Mutational analysis of a minibinder against a bacterial AlkB family dioxygenase

The target was a bacterial protein of the alpha-ketoglutarate-dependent dioxygenase AlkB family.

Target sequence: ARCESLANTPFNSVLENLYRDGQDSMGWHQDNEPELGRNPVIASLNLGDTRRFVLRNLHCKTQIEYELGHGALLIMAGELQHHWRHCVPKTAKPKGERINLTFRHILNY

Starting minibinder: MSERERRVLELLRRAAREVAGESEEDLEEDFLEALELVRRAAERGDEEGLAEAMRRRLAEHPERAVRPRGYPPESGEPPLVGYVFVLYFLRPRQ

A model of the two together, with the target as the first chain:
């Protein structure tokens, strides 16, 4: 079946990303792969140095930026991934290491 | 504490040591609570309940809110972009 019981595995995927300095980045994207479902609920934990997190609307030029420091938890849900893309831009500013832990549910897991 | 919660805390502590050299056990409880809200929303498909719970947490802990730039808040509250909630679960580092 395409959907399994969510009571047993609400988070079945943890992605770990290391940003060694300001030159490591995450390009513009959406978390909209079919295996994530129509409206994925994503929890994203940030540890280490502060990095910008940028959301850009696909339909107009609205851009929203957050500075995600050590211990910041980002939760994305609803139809966000249908209307916004996001990134962690490169920076020339001196930056220490950052680890991001992204918790997601993969359908048919 | 469930086995899943223990494994998440172990991952958190390992990751924190790798980038910060220490864990901040005082704030792990807040992280587990937030993660539980996300887990329940994923189980039940209850996006509105998650949004309500997170708005309440932001109201209760305004010092932990992460304010966005490039989108002015209407009433001084941190603006929500669709269903985006950002707050510190660990004390911000100096």
């Amino acid at each position: 079946a395409r959907c399994e019981s969510l009571a047993n595995t609400p988070f079945n995927s943890v992605l770990e990303n290391l940003y060694r300095d300001g030159q490591d980045s995450m390009g513009w994207h959406q978390d909209n792969e079919p295996e994530l479902g129509r409206n994925p609920v994503i929890a994203s934990l940030n540890l280490g140095d502060t990095r910008r997190f940028v959301l850009r609307n696909l339909h107009c030029k609205t851009q929203i930026e957050y500075e995600l420091g050590h211990g910041a938890l980002l939760i994305m849900a609803g139809e966000l991934q249908h209307h916004w893309r996001h990134c962690v831009p490169k920076t020339a500013k001196p930056k220490g290491e950052r680890i991001n832990l992204t918790f997601r549910h993969i359908l048919n897991y | 504490m469930s086995e899943r919660e223990r494994r998440v805390l172990e991952l958190l502590r390992r990751a924190a040591r790798e980038v910060a050299g220490e864990s901040e056990e005082d704030l792990e409880e807040d992280f587990l609570e937030a993660l539980e809200l996300v887990r329940r929303a994923a189980e039940r498909g209850d996006e509105e309940g998650l949004a309500e719970a997170m708005r309440r947490r932001l109201a209760e802990h305004p010092e932990r809110a992460v304010r966005p730039r490039g989108y002015p808040p209407e009433s001084g509250e941190p603006p929500l972009v669709g269903y985006v909630f950002v707050l510190y679960f660990l004390r911000p580092r100096q």

All structures and outcomes described here were computed, and none was measured experimentally.

1. The Arg4Ala/Pro68Phe variant underperformed the starting design, the initial reference, in silico. In the reference, binder Arg4 rested against target Pro10, and binder Pro68 against target Tyr66. The variant could not be placed reliably on the target, so contacts could not show which mutation was responsible.

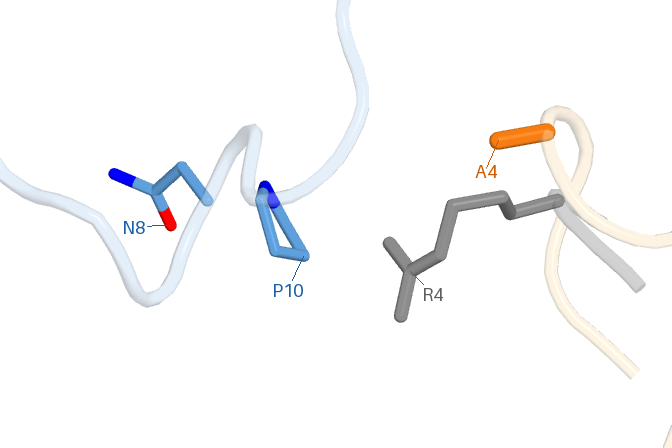
Arg4Ala near target Asn8 and Pro10, with the variant laid onto the earlier pose (old side chain gray, new side chain orange, target residues blue). The close-ups each come from a single predicted structure, whose polar contacts are dashed; the text goes by what most predictions agree on, which may be fewer bonds.

2. Pro68Leu/Phe89Ile also underperformed in silico, and its binding mode was uncertain. Binder Phe89, just beyond the second strand, had formed a backbone hydrogen bond with target Gly71 and lain against target Leu73. Both variants so far had removed Pro68, suggesting that its rigid ring might support the loop beside target Tyr66, although it was never changed alone.

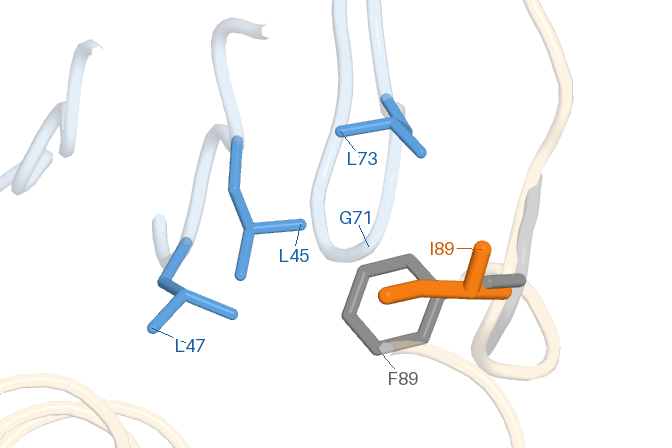
Phe89Ile with target Leu45, Leu47, Gly71 and Leu73.

3. Val84Ile/Phe89Leu outperformed the reference in silico and replaced it. In the binder's second strand, Val84 had touched target Tyr66 and Leu80, whereas isoleucine reached Leu55, Tyr66, Leu74 and Met76. Binder Leu89 kept the backbone bond to target Gly71 and the contact with Leu73. The extra methylene at position 84 plausibly filled a hydrophobic pocket more completely, but either mutation could have contributed.

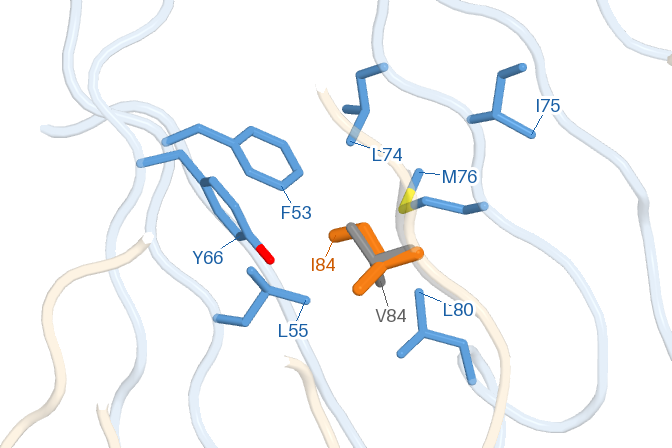
Val84Ile among target Phe53, Leu55, Tyr66, Leu74, Met76 and Leu80.

4. Ala15Met/Ile84Trp underperformed by a wide margin in silico. Binder Ala15, in the first helix, had sat against target Ile99, while binder Ile84 occupied the pocket around target Leu55 and Tyr66. No dependable complex was predicted. Both replacements were larger, so crowding at either site was possible.

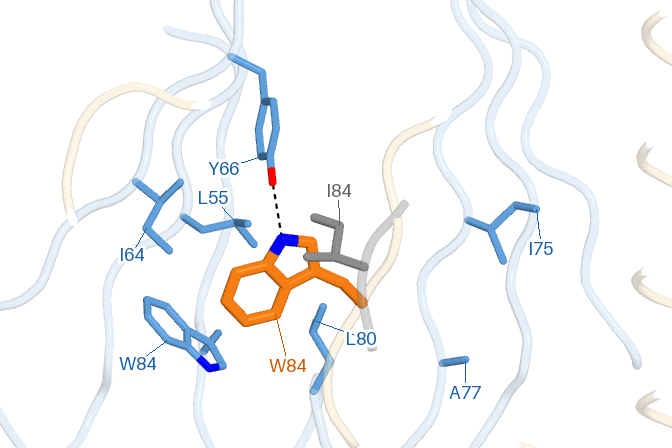
Ile84Trp with target Leu55, Ile64, Tyr66, Leu80 and Trp84.

5. With Arg4Lys/Val86Ile, the design underperformed the reference in silico. Binder Arg4 had only grazed target Pro10, whereas lysine met Asn8 and Thr9 and hydrogen-bonded to the Asn8 backbone. In the second strand, Ile86 lost valine's contact with target Tyr66 and merely brushed Leu73 and Leu74. The backbone bond between binder Tyr71 and target Gln63 also disappeared, so disturbed strand pairing may have outweighed the lysine's gains.

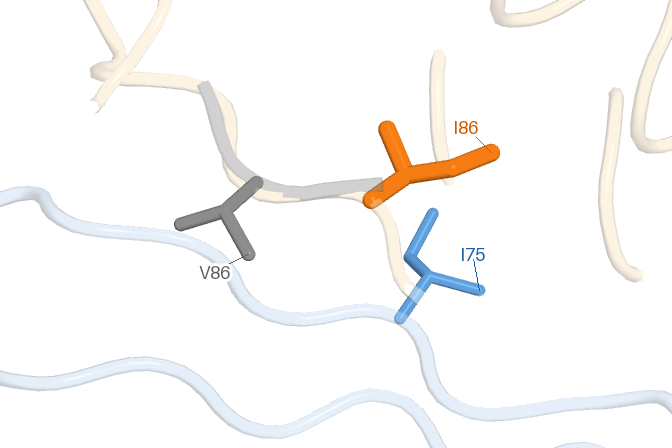
Val86Ile near target Ile75, with the old binder laid onto the new pose.

6. Ala15Met/Ile84Met greatly underperformed in silico, leaving no trustworthy model of the complex. Flexible methionine at position 84 thus did not rescue a design that also had methionine facing target Ile99. The shared Ala15Met mutation could explain both this result and variant 4, as could the loss of isoleucine's branched shape.

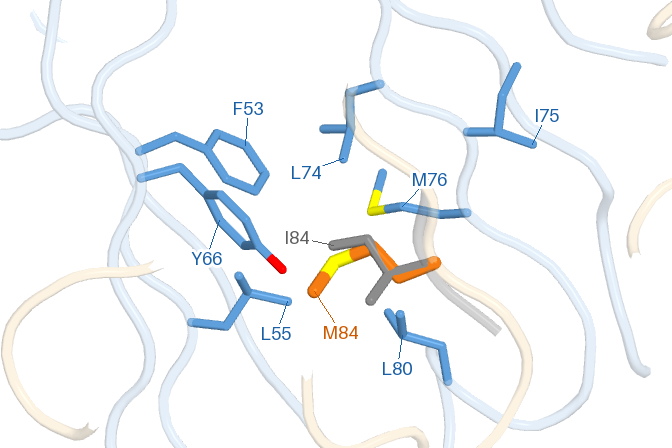
Ile84Met among target Phe53, Leu55, Tyr66, Leu74, Met76 and Leu80.

7. The Arg7Trp/Phe85Leu variant underperformed in silico. In the first helix, tryptophan reached target Val14, where arginine had made no lasting contact, and binder Leu85 retained the backbone bond to target Ile75. Nearby, however, binder Tyr83 and Leu87 lost their packing against target Ala77 and Leu73, respectively. The phenylalanine ring may have helped to seat the strand.

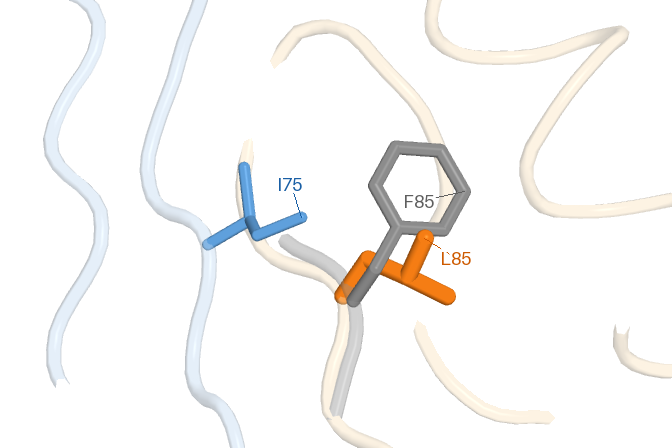
Phe85Leu beside target Ile75.

8. Arg4Lys/Phe31Arg underperformed the reference substantially in silico. This time binder Lys4 lay against target Asn12 and hydrogen-bonded to Tyr109. In the second helix, Phe31 had covered target Leu45, Leu73 and Phe103, but arginine held none of them, and binder Leu35 lost target Phe11. A charged group was probably ill suited to this hydrophobic surface.

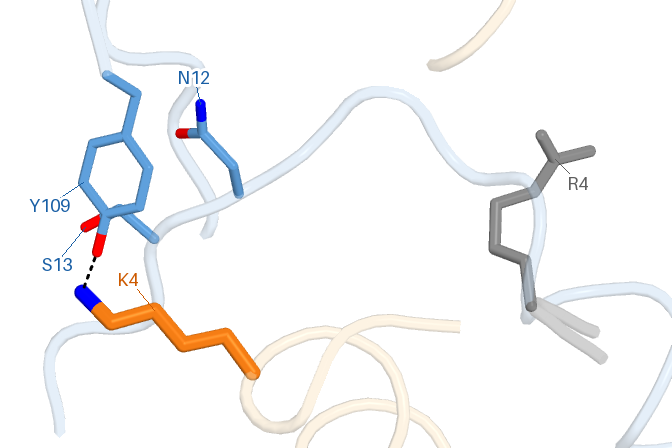
Arg4Lys with target Asn12, Ser13 and Tyr109, the old binder laid onto the new pose.

9. For Ala15Trp/Ile84Phe, the outcome was marked underperformance in silico. Binder Trp15 extended beyond target Ile99 to Leu47, Gly48 and His70, while binder Val19 lost Leu47 and Gly48. Phe84 made no stable contact, abandoning the pocket that isoleucine had filled. Added bulk appeared to rearrange the interface, but every enlargement at position 15 had accompanied a change at 84, so their effects could not be separated.

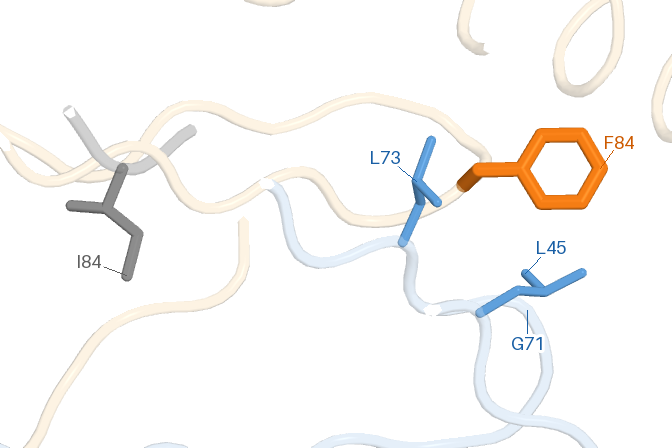
Ile84Phe with target Leu45, Gly71 and Leu73, the old binder laid onto the new pose.

10. Val66Arg/Tyr83Leu heavily underperformed in silico. Valine in the binder loop had lain against target Tyr66, which arginine scarcely reached. Binder Leu83 preserved the backbone bond and packing with target Ala77 but lost tyrosine's contact with Gly78, a residue whose lack of a side chain can suit a flat ring. A new salt bridge from binder Arg69 to target Glu67 apparently did not compensate.

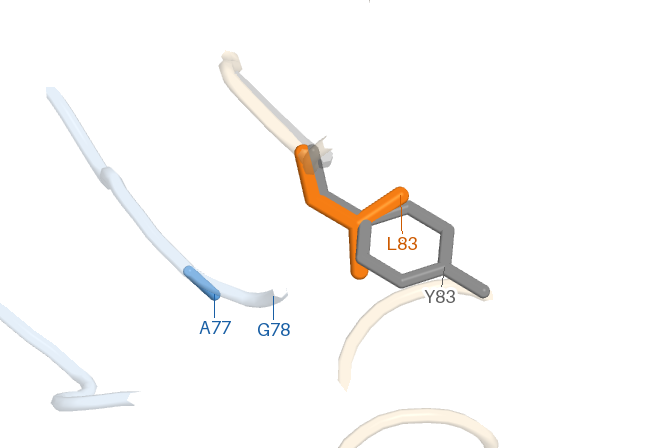
Tyr83Leu beside target Ala77 and Gly78.

11. In silico, Gly82Ala/Tyr88Asn outperformed the reference, and both mutations were carried forward. Binder Gly82 had only skimmed target residues 77 to 80, whereas alanine settled against Leu80, and neighbouring binder Val81 gained a backbone bond to target Glu79. Asn88 gave up tyrosine's hydrogen bond to the target Gly69 backbone and its packing along Gly69 to Ala72, barely reaching Gly71 and Ala72. A firmer start to the strand may have outweighed that loss, though neither mutation was isolated.

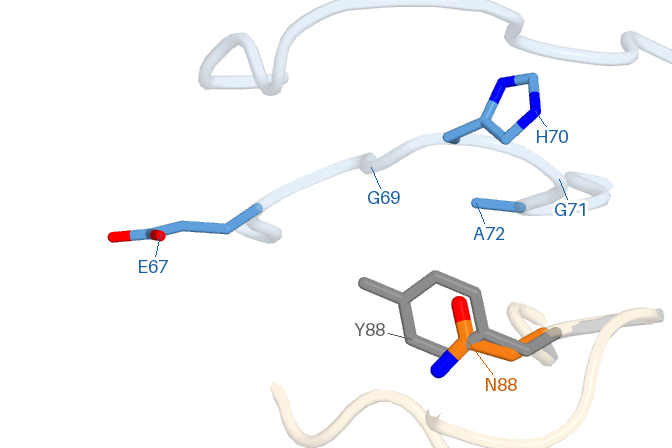
Tyr88Asn near target Glu67 and Gly69 to Ala72.

12. The Glu47Phe/Asn88Phe variant underperformed the new reference considerably in silico. In the third helix, position 47 exchanged contact with target Gly78 for Val41. Binder Phe88, like asparagine, hardly touched target Gly71 and Ala72. The backbone bonds from binder Tyr71 to target Gln63 and from binder Val81 to target Glu79 were lost, suggesting that the added rings came at the expense of strand pairing.

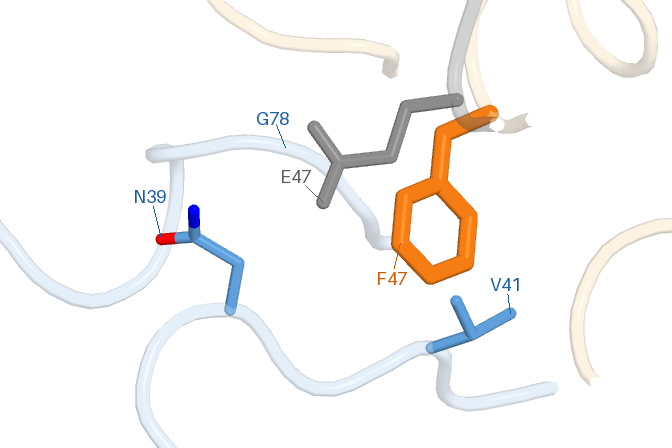
Glu47Phe with target Asn39, Val41 and Gly78.

13. Leu12Lys/Arg69Leu sharply underperformed in silico. Binder Leu12 had rested on target Leu47, but lysine found no consistent partner. In the first strand, Leu69 kept the backbone bond to target Glu65 and added packing against Glu65 and Glu67. The binder shifted, and its Val8 and Leu11 left target Phe103 and Leu101, respectively. A charge on the first helix's hydrophobic face may have unseated it.

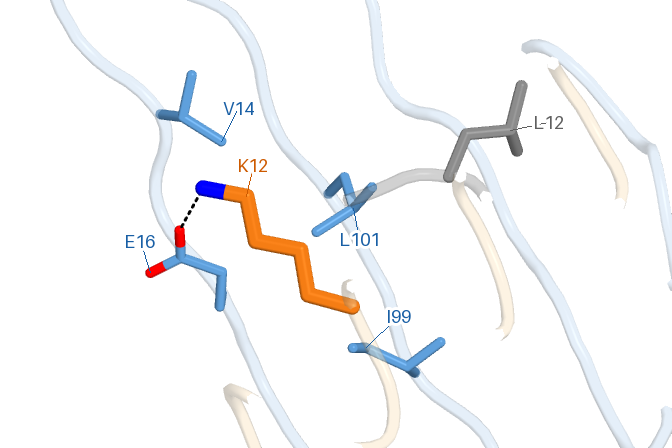
Leu12Lys with target Val14, Glu16, Ile99 and Leu101, the old binder laid onto the new pose.

14. Pro79Leu/Leu89Arg produced severe underperformance in silico, and the position of the binder could not be established. Binder Pro79 had been in marginal contact with target Trp84, and binder Leu89 had lain against target Leu73. Either a charge beside that leucine or the loss of proline's restraint on the loop might have been responsible.

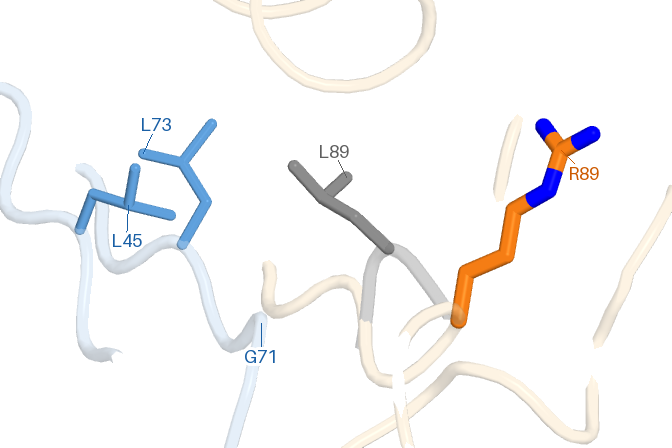
Leu89Arg with target Leu45, Gly71 and Leu73.

15. The Arg4Ala/Leu80Phe variant outperformed in silico and became the reference. Binder Arg4, which in the preceding reference had contacted target Asn8 and Thr9 and bonded to the Asn8 backbone, gave way to an alanine that just grazed Pro10. Binder Leu80 had lacked a persistent partner, whereas phenylalanine lay against target Trp84. This aromatic pairing was the likelier source of the gain, although unproven. The result also showed that Arg4Ala, present in variant 1, could be tolerated in this background.

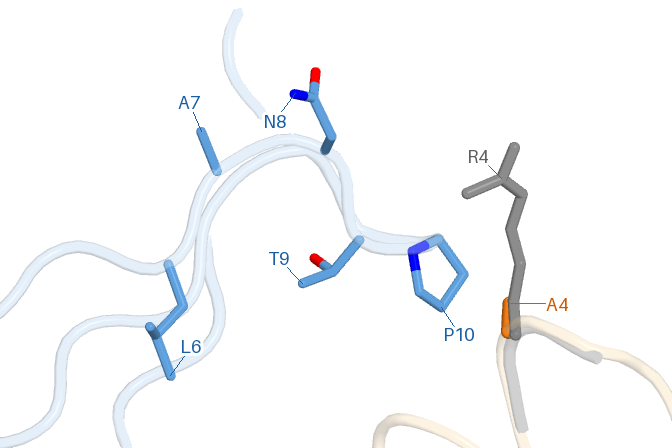
Arg4Ala near target Leu6 to Pro10.

16. Ala16Gly/Phe85His underperformed the reference in silico. Binder position 16 remained in faint contact with target Leu47, and binder His85 kept the backbone bond to target Ile75 while adding side-chain contact with it. However, binder Val81 lost its bond to target Glu79, and binder Ala82 left target Leu80. As in variant 7, replacing Phe85 may have unsettled the strand, while glycine may have loosened the first helix.

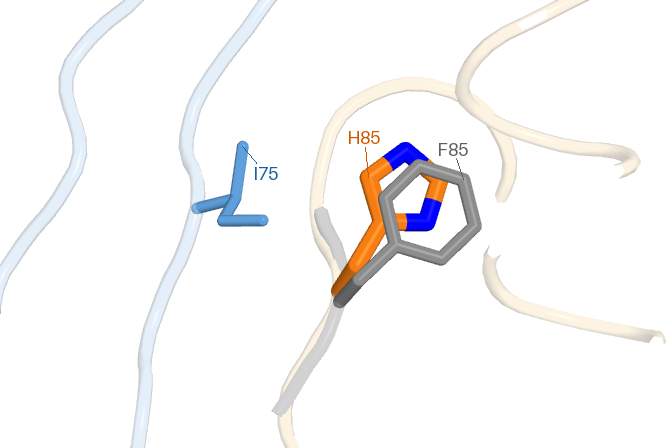
Phe85His beside target Ile75.

17. With Glu77Tyr/Val86Trp, the design underperformed by a large margin in silico. Tyrosine forfeited the hydrogen bond from binder Glu77 to target Thr62, and binder Trp86 met target Ala72 instead of Tyr66. The binding mode shifted, and the bond from binder Val81 to target Glu79 broke. Together with variant 5, this suggested little room for anything larger than valine at position 86.

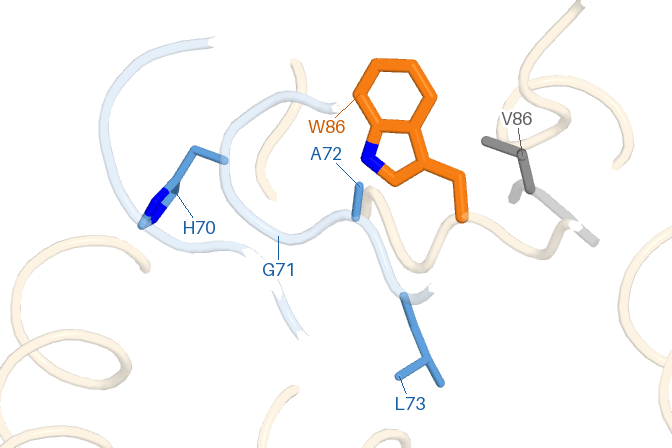
Val86Trp with target His70 to Leu73, the old binder laid onto the new pose.

18. The Ala42Glu/Leu87Phe variant underperformed in silico. In the second helix, Ala42 had fitted against target Val41 and His105, whereas glutamate only brushed Pro10 and Val41. Binder Phe87 retained leucine's backbone bond and packing with target Leu73. Binder Leu35 and Val38 lost target Phe103 and Ile75, respectively, so either larger side chain may have lifted the helix.

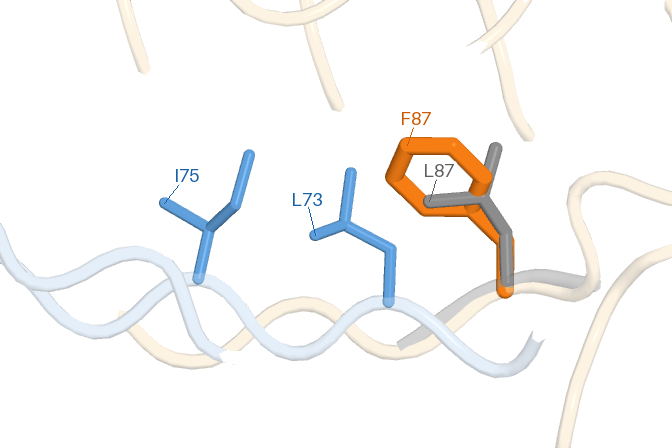
Leu87Phe beside target Leu73 and Ile75.

19. Leu35Ala/Leu89Tyr strongly underperformed the reference in silico. Binder Leu35 had bridged target Phe11 and Phe103, and alanine engaged neither. Binder Tyr89 kept the bond to target Gly71 and the contact with Leu73 and also reached Leu45, while binder Leu12 moved from target Leu47 to Leu45. The lost hydrophobic cover at position 35 offered the simplest explanation, although tyrosine's bulk may have contributed.

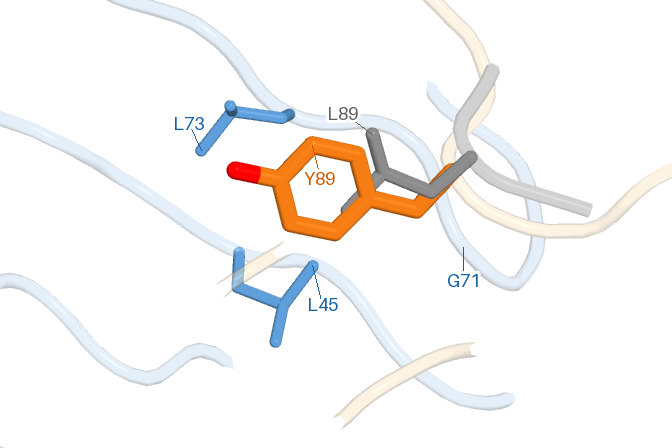
Leu89Tyr with target Leu45, Gly71 and Leu73.

Variant 15 was the best design overall. It carried Arg4Ala/Leu80Phe/Gly82Ala/Val84Ile/Tyr88Asn/Phe89Leu, far outperformed the starting design in silico, and had a confidently predicted interface.

Final minibinder: MSEAERRVLELLRRAAREVAGESEEDLEEDFLEALELVRRAAERGDEEGLAEAMRRRLAEHPERAVRPRGYPPESGEPPFVAYIFVLNLLRPRQ

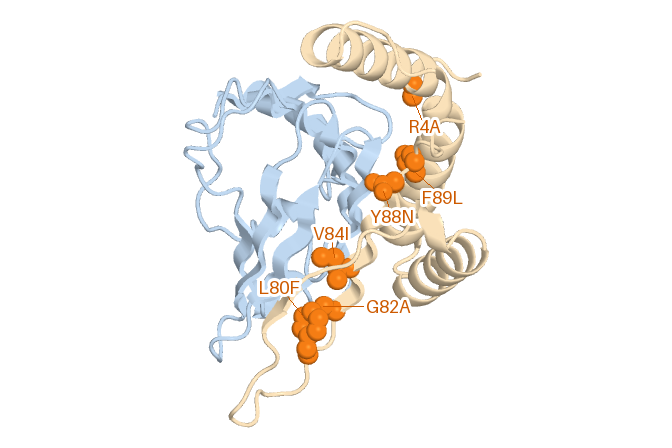
The final complex, with the target pale blue, the binder pale orange and side chains that differ from the start shown as orange spheres.

Because mutations were always paired, the preferences at individual positions remained inferences. The predictions favoured a binder that paired its backbone with the target's exposed strands. Binder residues 81, 83, 85, 87 and 89 bonded to target Glu79, Ala77, Ile75, Leu73 and Gly71, respectively, while binder residues 69 and 71 bonded to Glu65 and Gln63. Around this framework, the models favoured closely fitted hydrophobic side chains: isoleucine at 84 for the pocket of target Leu55, Tyr66, Leu74 and Leu80, valine at 86 beside Tyr66, and leucines at 87 and 89 against Leu73. Aromatic rings were favoured at 80, facing target Trp84, and at 83 and 85. Alanine suited position 82, and position 88 did not need a ring.

On the helices, the predictions favoured keeping Val8, Leu12, Val19, Phe31, Leu35 and Val38 over the hydrophobic surface formed by target Phe11, Leu45, Leu47, Leu73, Ile75, Ile99 and Phe103, with small alanines at 15 and 42. They disfavoured designs that placed charges at binder positions 12, 31, 42 or 89, enlarged 15 or 86, put aromatics or methionine at 84, shortened Leu35 or removed the loop prolines. New contacts seldom improved a design in silico when they came at the cost of strand pairing or established hydrophobic packing.